User: How can a binder cover a surface where exposed valines, leucines and a tyrosine lie among charged side chains? The target is the chemosensory pili system protein ChpA from Thermosporothrix, possibly just one domain of it, and the binder is a 73-residue helical minibinder.

Target sequence: MQRPIVVIDDSPTIRKILEVTLRRAGYPVTTFPDGVLALKTLLNEPVEPIPSLFILDIDLPQMNGFEIARYLKKKPVLSEVPLLFISRHCGVVQRLKARLLGAHSFLTKPFTTTCITATVSTLFQEIHNDEQTNSGPIVH

Starting binder: DEDEEEEEAAEEARILAEFRELQKKAEKKEKKFEKLFNRAKSDAERRRLERALIAVIRIYNKAHDKLADKIFQ

The predicted pose of the binder on its target:
Amino acid sequence: MQRPIVVIDDSPTIRKILEVTLRRAGYPVTTFPDGVLALKTLLNEPVEPIPSLFILDIDLPQMNGFEIARYLKKKPVLSEVPLLFISRHCGVVQRLKARLLGAHSFLTKPFTTTCITATVSTLFQEIHNDEQTNSGPIVH
Amino acid sequence: DEDEEEEEAAEEARILAEFRELQKKAEKKEKKFEKLFNRAKSDAERRRLERALIAVIRIYNKAHDKLADKIFQ
């Protein structure tokens, strides 16, 4: 069973863009409209299949993407799943929080479909290399 | 039963409201630090500010985790 990219973003438009773009590139995708629903789904059950990547919008109501990521990492089977954050703003605070979580990439809205595809492709290539060697997070 | 489900939903909503208020407090402090960071005159000062911000982040992360534990345990 192929491991899906899990997208959490409260914008129906962004969820659709990511879903269509990534599926066209050959990646299965599951989306959630909010972090509370995502956490309830992902933490209460054995996770199968384990996600290949979390794409998290930072600008979510109730729980922002950093808080969601922190809590996902408490479940051992999810703790090694790579993180890609997206946000309308990329200030020093957001970059620091992403770095502290070991995020693999950070994207600023608005983004092109080409940028998303390239970022995810590069991220998965870097993960493959990390399973054989060690490298740090990538920021685009 | 319906009364228990209603009580659980109300408790969750109350906890999420607390979470949102804590988030607002953290963001206010973070905006203050970002201003200081952008006005810093040296890389040494920026590094000192970054260390202080990390300490603030750790405090709020701990408080956030306590609230989240009540929902996602």

Expert: It has to bury the nonpolar groups while leaving the charges either paired or in water. All structures and binding outcomes here come from computation, and none has been measured.

In the starting model, the binder's helices cover a patch around target Val36, Met63 and Tyr71 and another around target Val92, Val93, Leu96 and Leu100. Acidic binder residues pair with nearby lysines and arginines. Each swap changes the binder and is compared with the running best, initially this starting design.

User: What does Phe72Trp do?

Expert: Phe72, at the end of the second helix, nestles among target Val36, Leu39, Lys40, Met63 and Tyr71. The design is predicted to bind far worse, and the swap is dropped. Tryptophan reaches target Leu43 but loses Tyr71, which suggests that the larger ring cannot settle into the pocket in the same way.

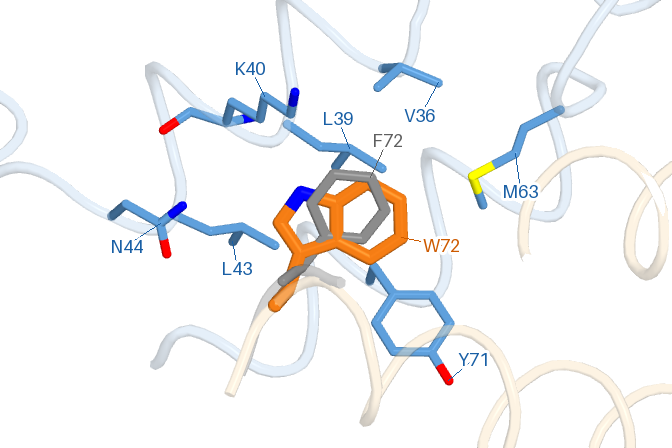
Phe72Trp, with the old side chain gray, the new one orange, and target residues including Val36, Leu43 and Tyr71 blue. The close-ups each come from a single predicted structure, whose polar contacts are dashed; some don't hold up in repeat predictions, and the text doesn't count them.

User: And Glu34Ala?

Expert: Glu34, in the first helix, rests against target Val92. Predicted binding is essentially unchanged, so the starting design stays. Alanine only grazes target Val92 and Val93, while binder Gln23 gains contact with target Glu67. The long glutamate side chain seems dispensable.

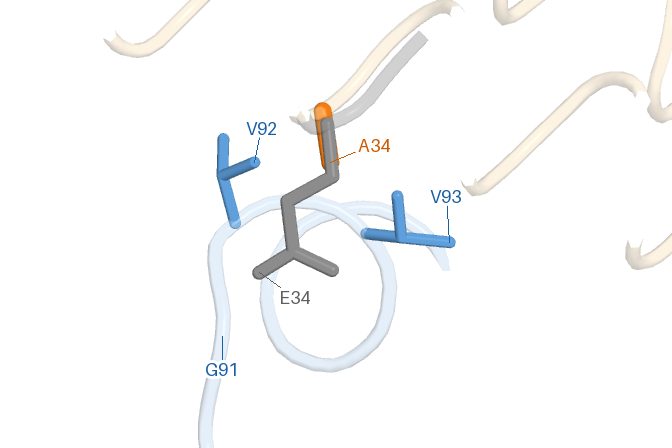
Glu34Ala beside target Gly91, Val92 and Val93.

User: How does Leu16Phe fare?

Expert: Leu16, also in the first helix, touches target Val36. This design ranks about the same and is set aside. The ring keeps that contact and adds target Gln62 and Met63, but binder His64 loses its hydrogen bond to target Glu67, among other shifts. Gains and losses may cancel.

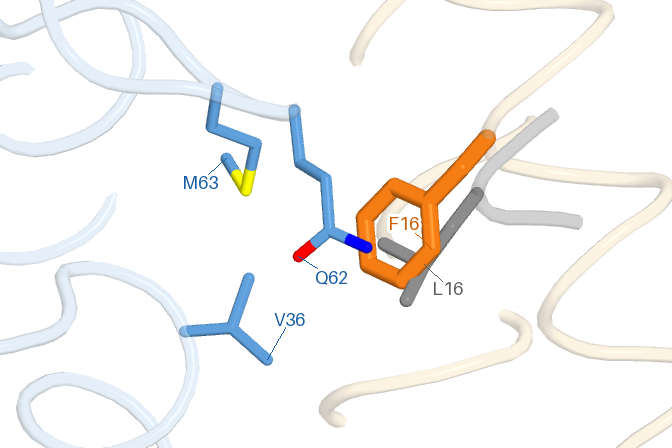
Leu16Phe with target Val36, Gln62 and Met63.

User: What about Ala55Lys?

Expert: Ala55 sits in the second helix without a stable target partner. The design is level with the running best by the score and is not kept. Lysine finds no partner either, so its charge probably stays in water.

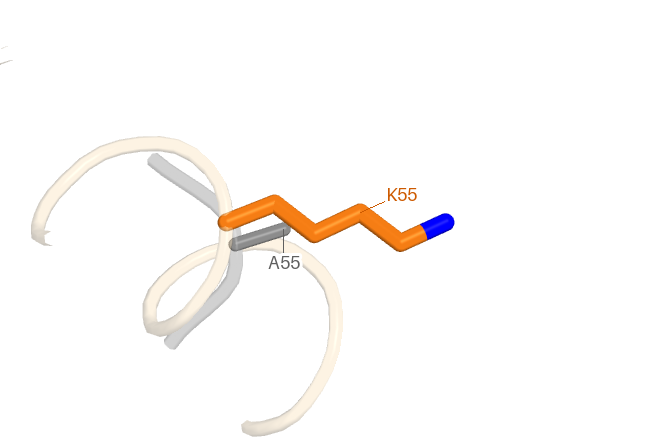
Ala55Lys, with no target residue near enough to draw.

User: What happens with Ile54Asn + Ala68Pro?

Expert: Both lie in the second helix, Ile54 against target Leu96 and Leu100, and Ala68 against target Tyr71. Predicted binding is greatly reduced, and the pair is discarded. Asparagine retains only Leu100, proline makes no lasting contact, and binder Asp69 loses its links to target Tyr71 and Lys74. A polar amide suits leucines poorly, and proline disrupts helical hydrogen bonding, so either swap or both could be responsible.

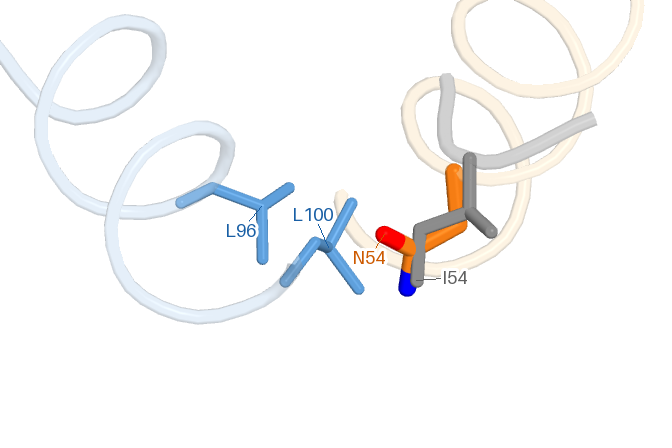
Ile54Asn beside target Leu96 and Leu100.

User: What does Gln23Glu change?

Expert: Gln23, in the first helix, just brushes target Leu60, Gln62, Asn64 and Glu67. The ranking hardly moves, so glutamine stays. Glutamate forms a hydrogen bond to target Asn64 but brings a negative charge close to Glu67, and that repulsion may offset the bond.

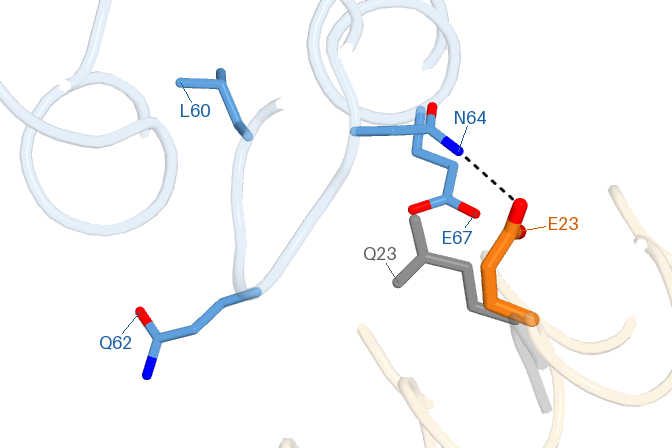
Gln23Glu among target Leu60, Gln62, Asn64 and Glu67.

User: And Phe19Leu + Ala68Leu?

Expert: Phe19, in the first helix, lies against target Met63 and Glu67, while Ala68 meets target Tyr71. The design is predicted to bind about as well and is not adopted. Leu19 has no stable contact and binder Phe72 loses Met63, but Leu68 spans both Met63 and Tyr71. Added bulk on one helix may compensate for bulk removed from the other.

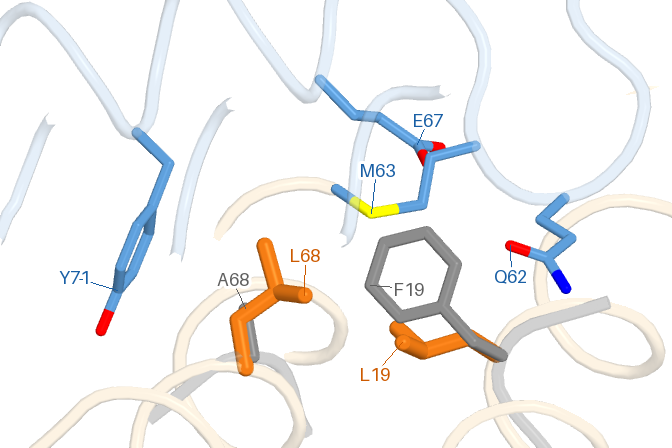
Phe19Leu + Ala68Leu with target Gln62, Met63, Glu67 and Tyr71.

User: How does Gln23Asp compare?

Expert: It replaces the same loosely engaged glutamine near target Glu67. Predicted binding is again unchanged, leaving the starting design in place. Aspartate also puts a like charge beside Glu67, while binder Glu34 gains contact with target Gly91 and a hydrogen bond to the backbone of Val93. Any repulsion appears small or compensated.

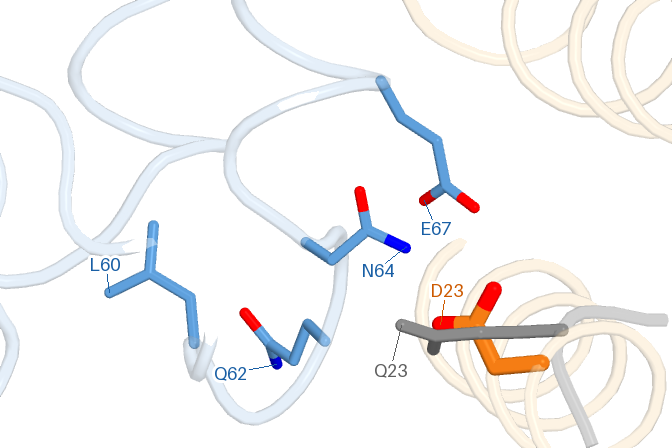
Gln23Asp near target Leu60, Gln62, Asn64 and Glu67.

User: What comes of Glu34Gln?

Expert: Glu34 leans on target Val92. The design ranks neither better nor worse and is left behind. Glutamine makes a hydrogen bond to the backbone of that valine. Together with the alanine result, this suggests that the position does not need a charge.

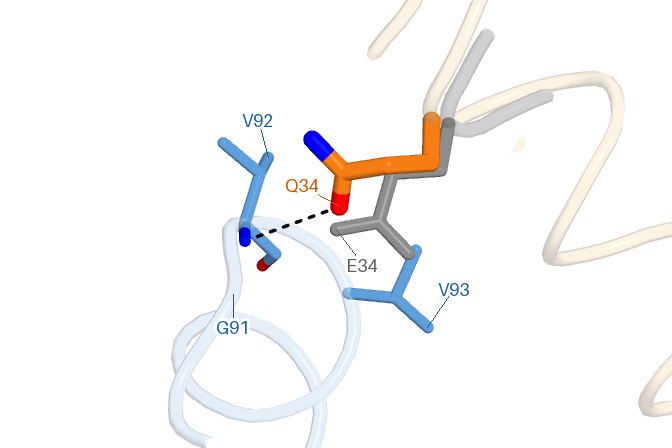
Glu34Gln next to target Gly91, Val92 and Val93.

User: What about Gln23Ser + Leu53Phe?

Expert: Gln23 skims the area around target Glu67, and Leu53, in the second helix, touches target Val93 and Leu96. The pair is predicted to strengthen binding, and this design becomes the running best. Ser23 forms a hydrogen bond to Glu67, while binder His64 loses its own. Phe53 keeps Val93 but not Leu96, and binder Phe33 now meets target Val92 and Val93. A small neutral hydroxyl plausibly suits the carboxylate, though this design alone cannot separate the swaps.

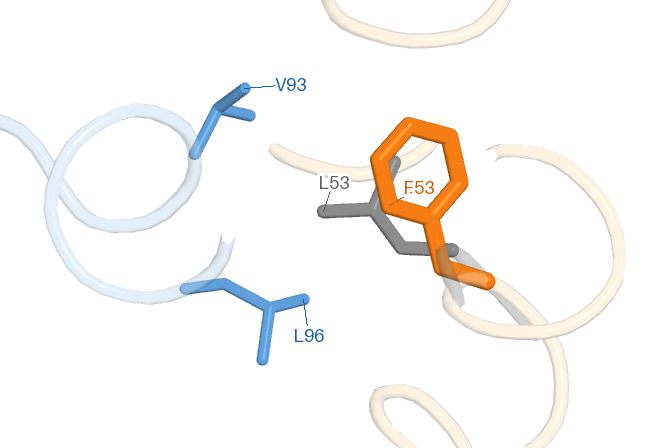
Leu53Phe with target Val93 and Leu96.

User: What does Lys35Ile do?

Expert: Lys35, in the first helix, has no regular contact with the target. Predicted binding stays where it is, and lysine is retained. Isoleucine does not engage the target either, so its nonpolar surface presumably adds nothing to the interface.

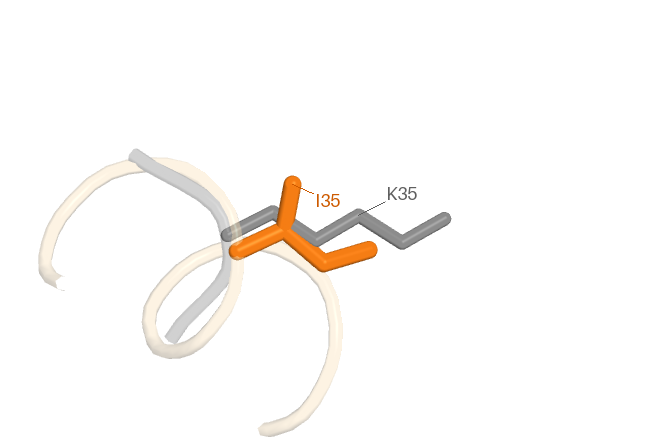
Lys35Ile, with no target residue within drawing range.

User: And Phe53Leu?

Expert: This restores the original residue where Phe53 touches target Val93. The design is comparable by the score, so the running best keeps Phe53. Leucine contacts target Val93 and Leu96, while binder Phe33 loses target Val92. Either side chain seems to serve, which points tentatively to Ser23 as the main source of the earlier gain.

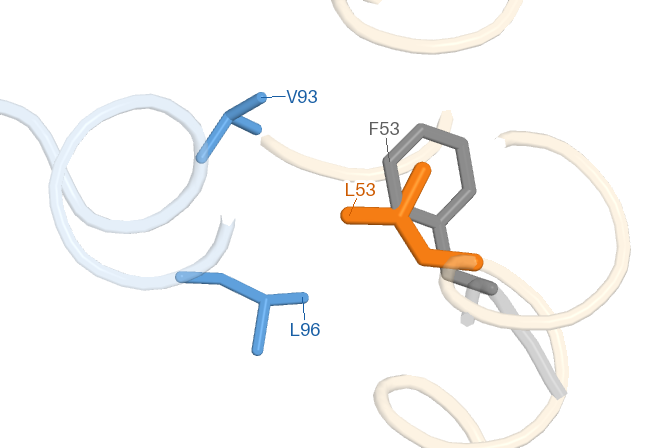
Phe53Leu beside target Val93 and Leu96.

User: How does Gln73Ile fare?

Expert: Gln73, the binder's C-terminal residue, has only glancing contact with target Tyr71. The design ranks about the same and is not carried forward. Isoleucine is just as marginal, probably because it lies beyond the helix at the edge of the site. Contacts gained elsewhere, including a backbone hydrogen bond between binder Asp69 and target Tyr71, bring no evident benefit.

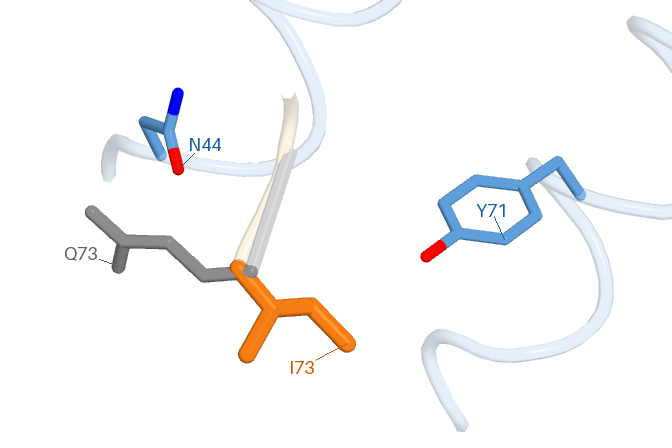
Gln73Ile near target Asn44 and Tyr71.

User: What happens with Arg58Asn + Asp65Tyr?

Expert: In the second helix, Arg58 lacks a consistent partner, whereas Asp65 forms salt bridges with target Arg70 and Lys74. Predicted binding is unchanged, and neither swap is kept. Asn58 remains unengaged, and Tyr65 lies against target Arg70, Tyr71 and Lys74. Arginine and lysine have nonpolar stems, so ring packing may substitute for the lost charge pairing.

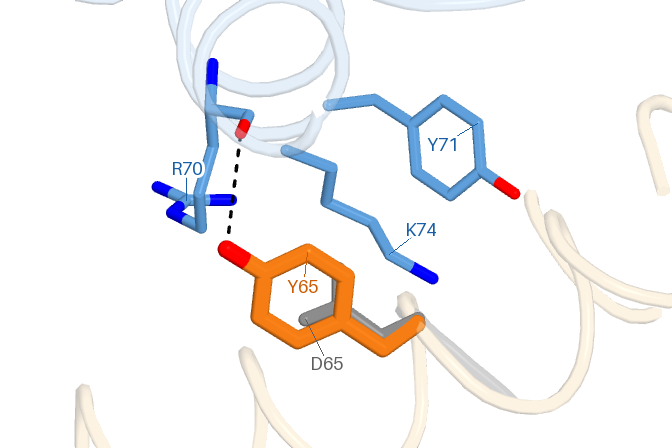
Asp65Tyr with target Arg70, Tyr71 and Lys74.

User: What about Leu16Thr + Phe33Asp?

Expert: Leu16 meets target Val36, and Phe33, farther along the first helix, covers target Val92 and Val93. The design is predicted to bind about equally well, so the running best stands. Thr16 only skims target Gln62, and Asp33 scarcely reaches Val93. Other contacts shift, with binder Glu34 gaining a hydrogen bond to the backbone of Val92, but they do not clearly explain why the lost packing is tolerated.

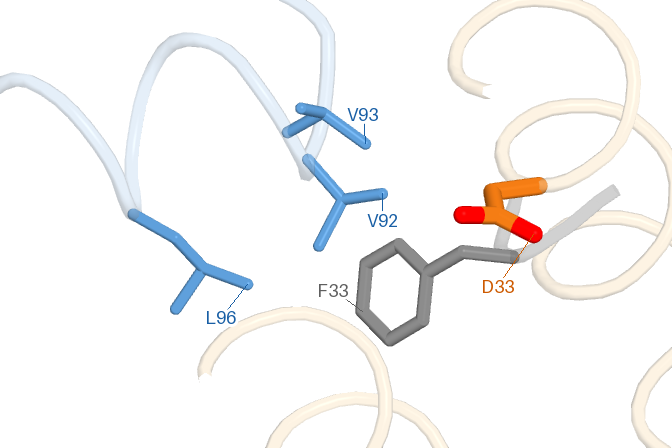
Phe33Asp beside target Val92, Val93 and Leu96.

User: What does Phe72Met change?

Expert: In the running best, Phe72 contacts target Val36, Leu39, Lys40, Leu43, Met63 and Tyr71. The ranking is about the same, and phenylalanine stays. Methionine loses Leu43 and Met63 but holds the rest, including Tyr71. Its flexible chain may fit where tryptophan's bulk does not. Binder Ser23 also loses its hydrogen bond as binder Asn61 gains one to target Arg70, so the serine's bond may not be essential.

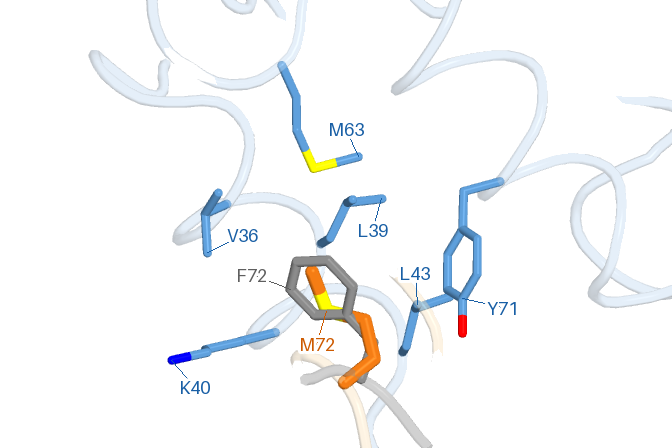
Phe72Met among target Val36, Leu39, Lys40, Leu43, Met63 and Tyr71.

User: And Glu30Asp?

Expert: Glu30, in the first helix, touches target Val93 and forms a salt bridge with target Lys97. Predicted binding is improved, making this design the running best. Aspartate keeps both interactions, so its own contacts do not explain the gain. The shorter side chain may lose less freedom on pairing, or let its neighbors settle differently: binder Phe53 now reaches target Leu96, while binder Ile57 leaves it.

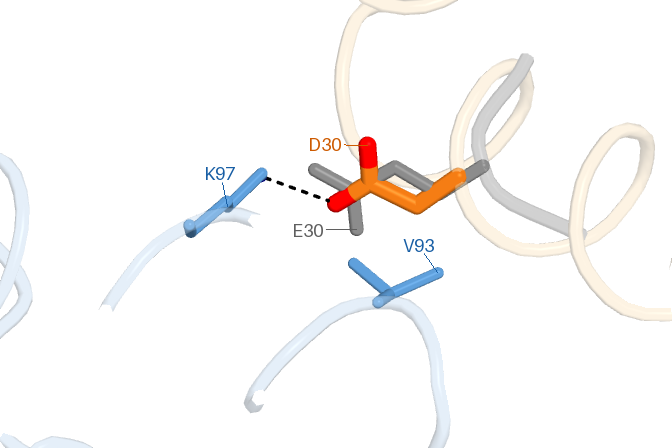
Glu30Asp with target Val93 and Lys97.

User: How does Ala26Gln + Arg58Asn compare?

Expert: Neither Ala26 in the first helix nor Arg58 in the second holds a target contact. The design ranks level with the running best and is not adopted. Gln26 only brushes target Glu67 and Lys97, and Asn58 again finds no partner, so both are probably too peripheral to matter.

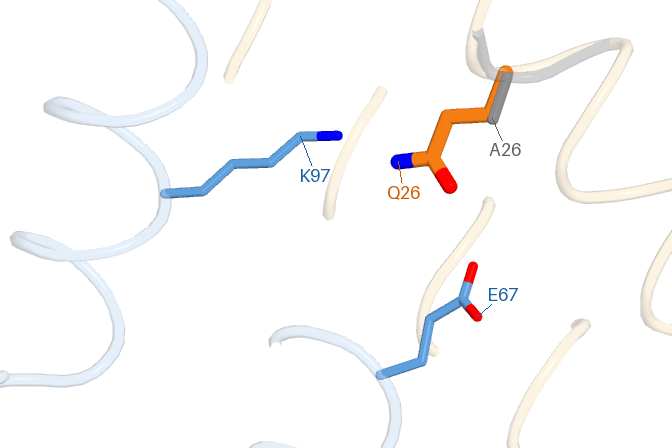
Ala26Gln near target Glu67 and Lys97.

User: Which design is best overall?

Expert: The one carrying Gln23Ser + Glu30Asp + Leu53Phe. It is predicted to bind far better than the starting design, and its interface is modelled with confidence.

Final binder: DEDEEEEEAAEEARILAEFRELSKKAEKKDKKFEKLFNRAKSDAERRRLERAFIAVIRIYNKAHDKLADKIFQ

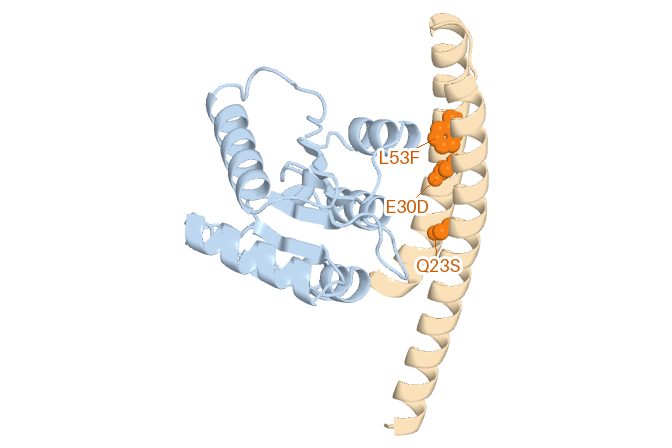
The whole final complex, with the target pale blue, the binder pale orange and the side chains that differ from the start as orange spheres.

User: What does this target want from a binder?

Expert: The predictions favor nonpolar coverage of both patches, bordered by polar partners. At the pocket lined by target Val36, Leu39 and Tyr71, binder position 72 suits phenylalanine and tolerates methionine. Binder Phe19 and Ala68 cover neighboring target Met63 and Tyr71, and leucines at both positions together do about as well. At the patch around target Val93, Leu96 and Leu100, the favored binder residues are phenylalanine or leucine at 53, alongside Ile54 and Ile57.

Among polar positions, the clearest preference is aspartate over glutamate at 30, facing target Lys97. Serine at 23, facing target Glu67, has less direct support, and acids there bring no gain. Binder Glu12, Glu50 and Asp69 pair with target Lys40, Arg99 and Lys74 respectively, though no swap tests them. Binder positions 16, 33, 34 and 65 touch the target yet tolerate quite different chemistry, and the swaps at outlying positions 26, 35, 55, 58 and 73 offer no predicted benefit.

The predictions argue against tryptophan at 72, and against combining a polar asparagine at 54 with a helix-breaking proline at 68.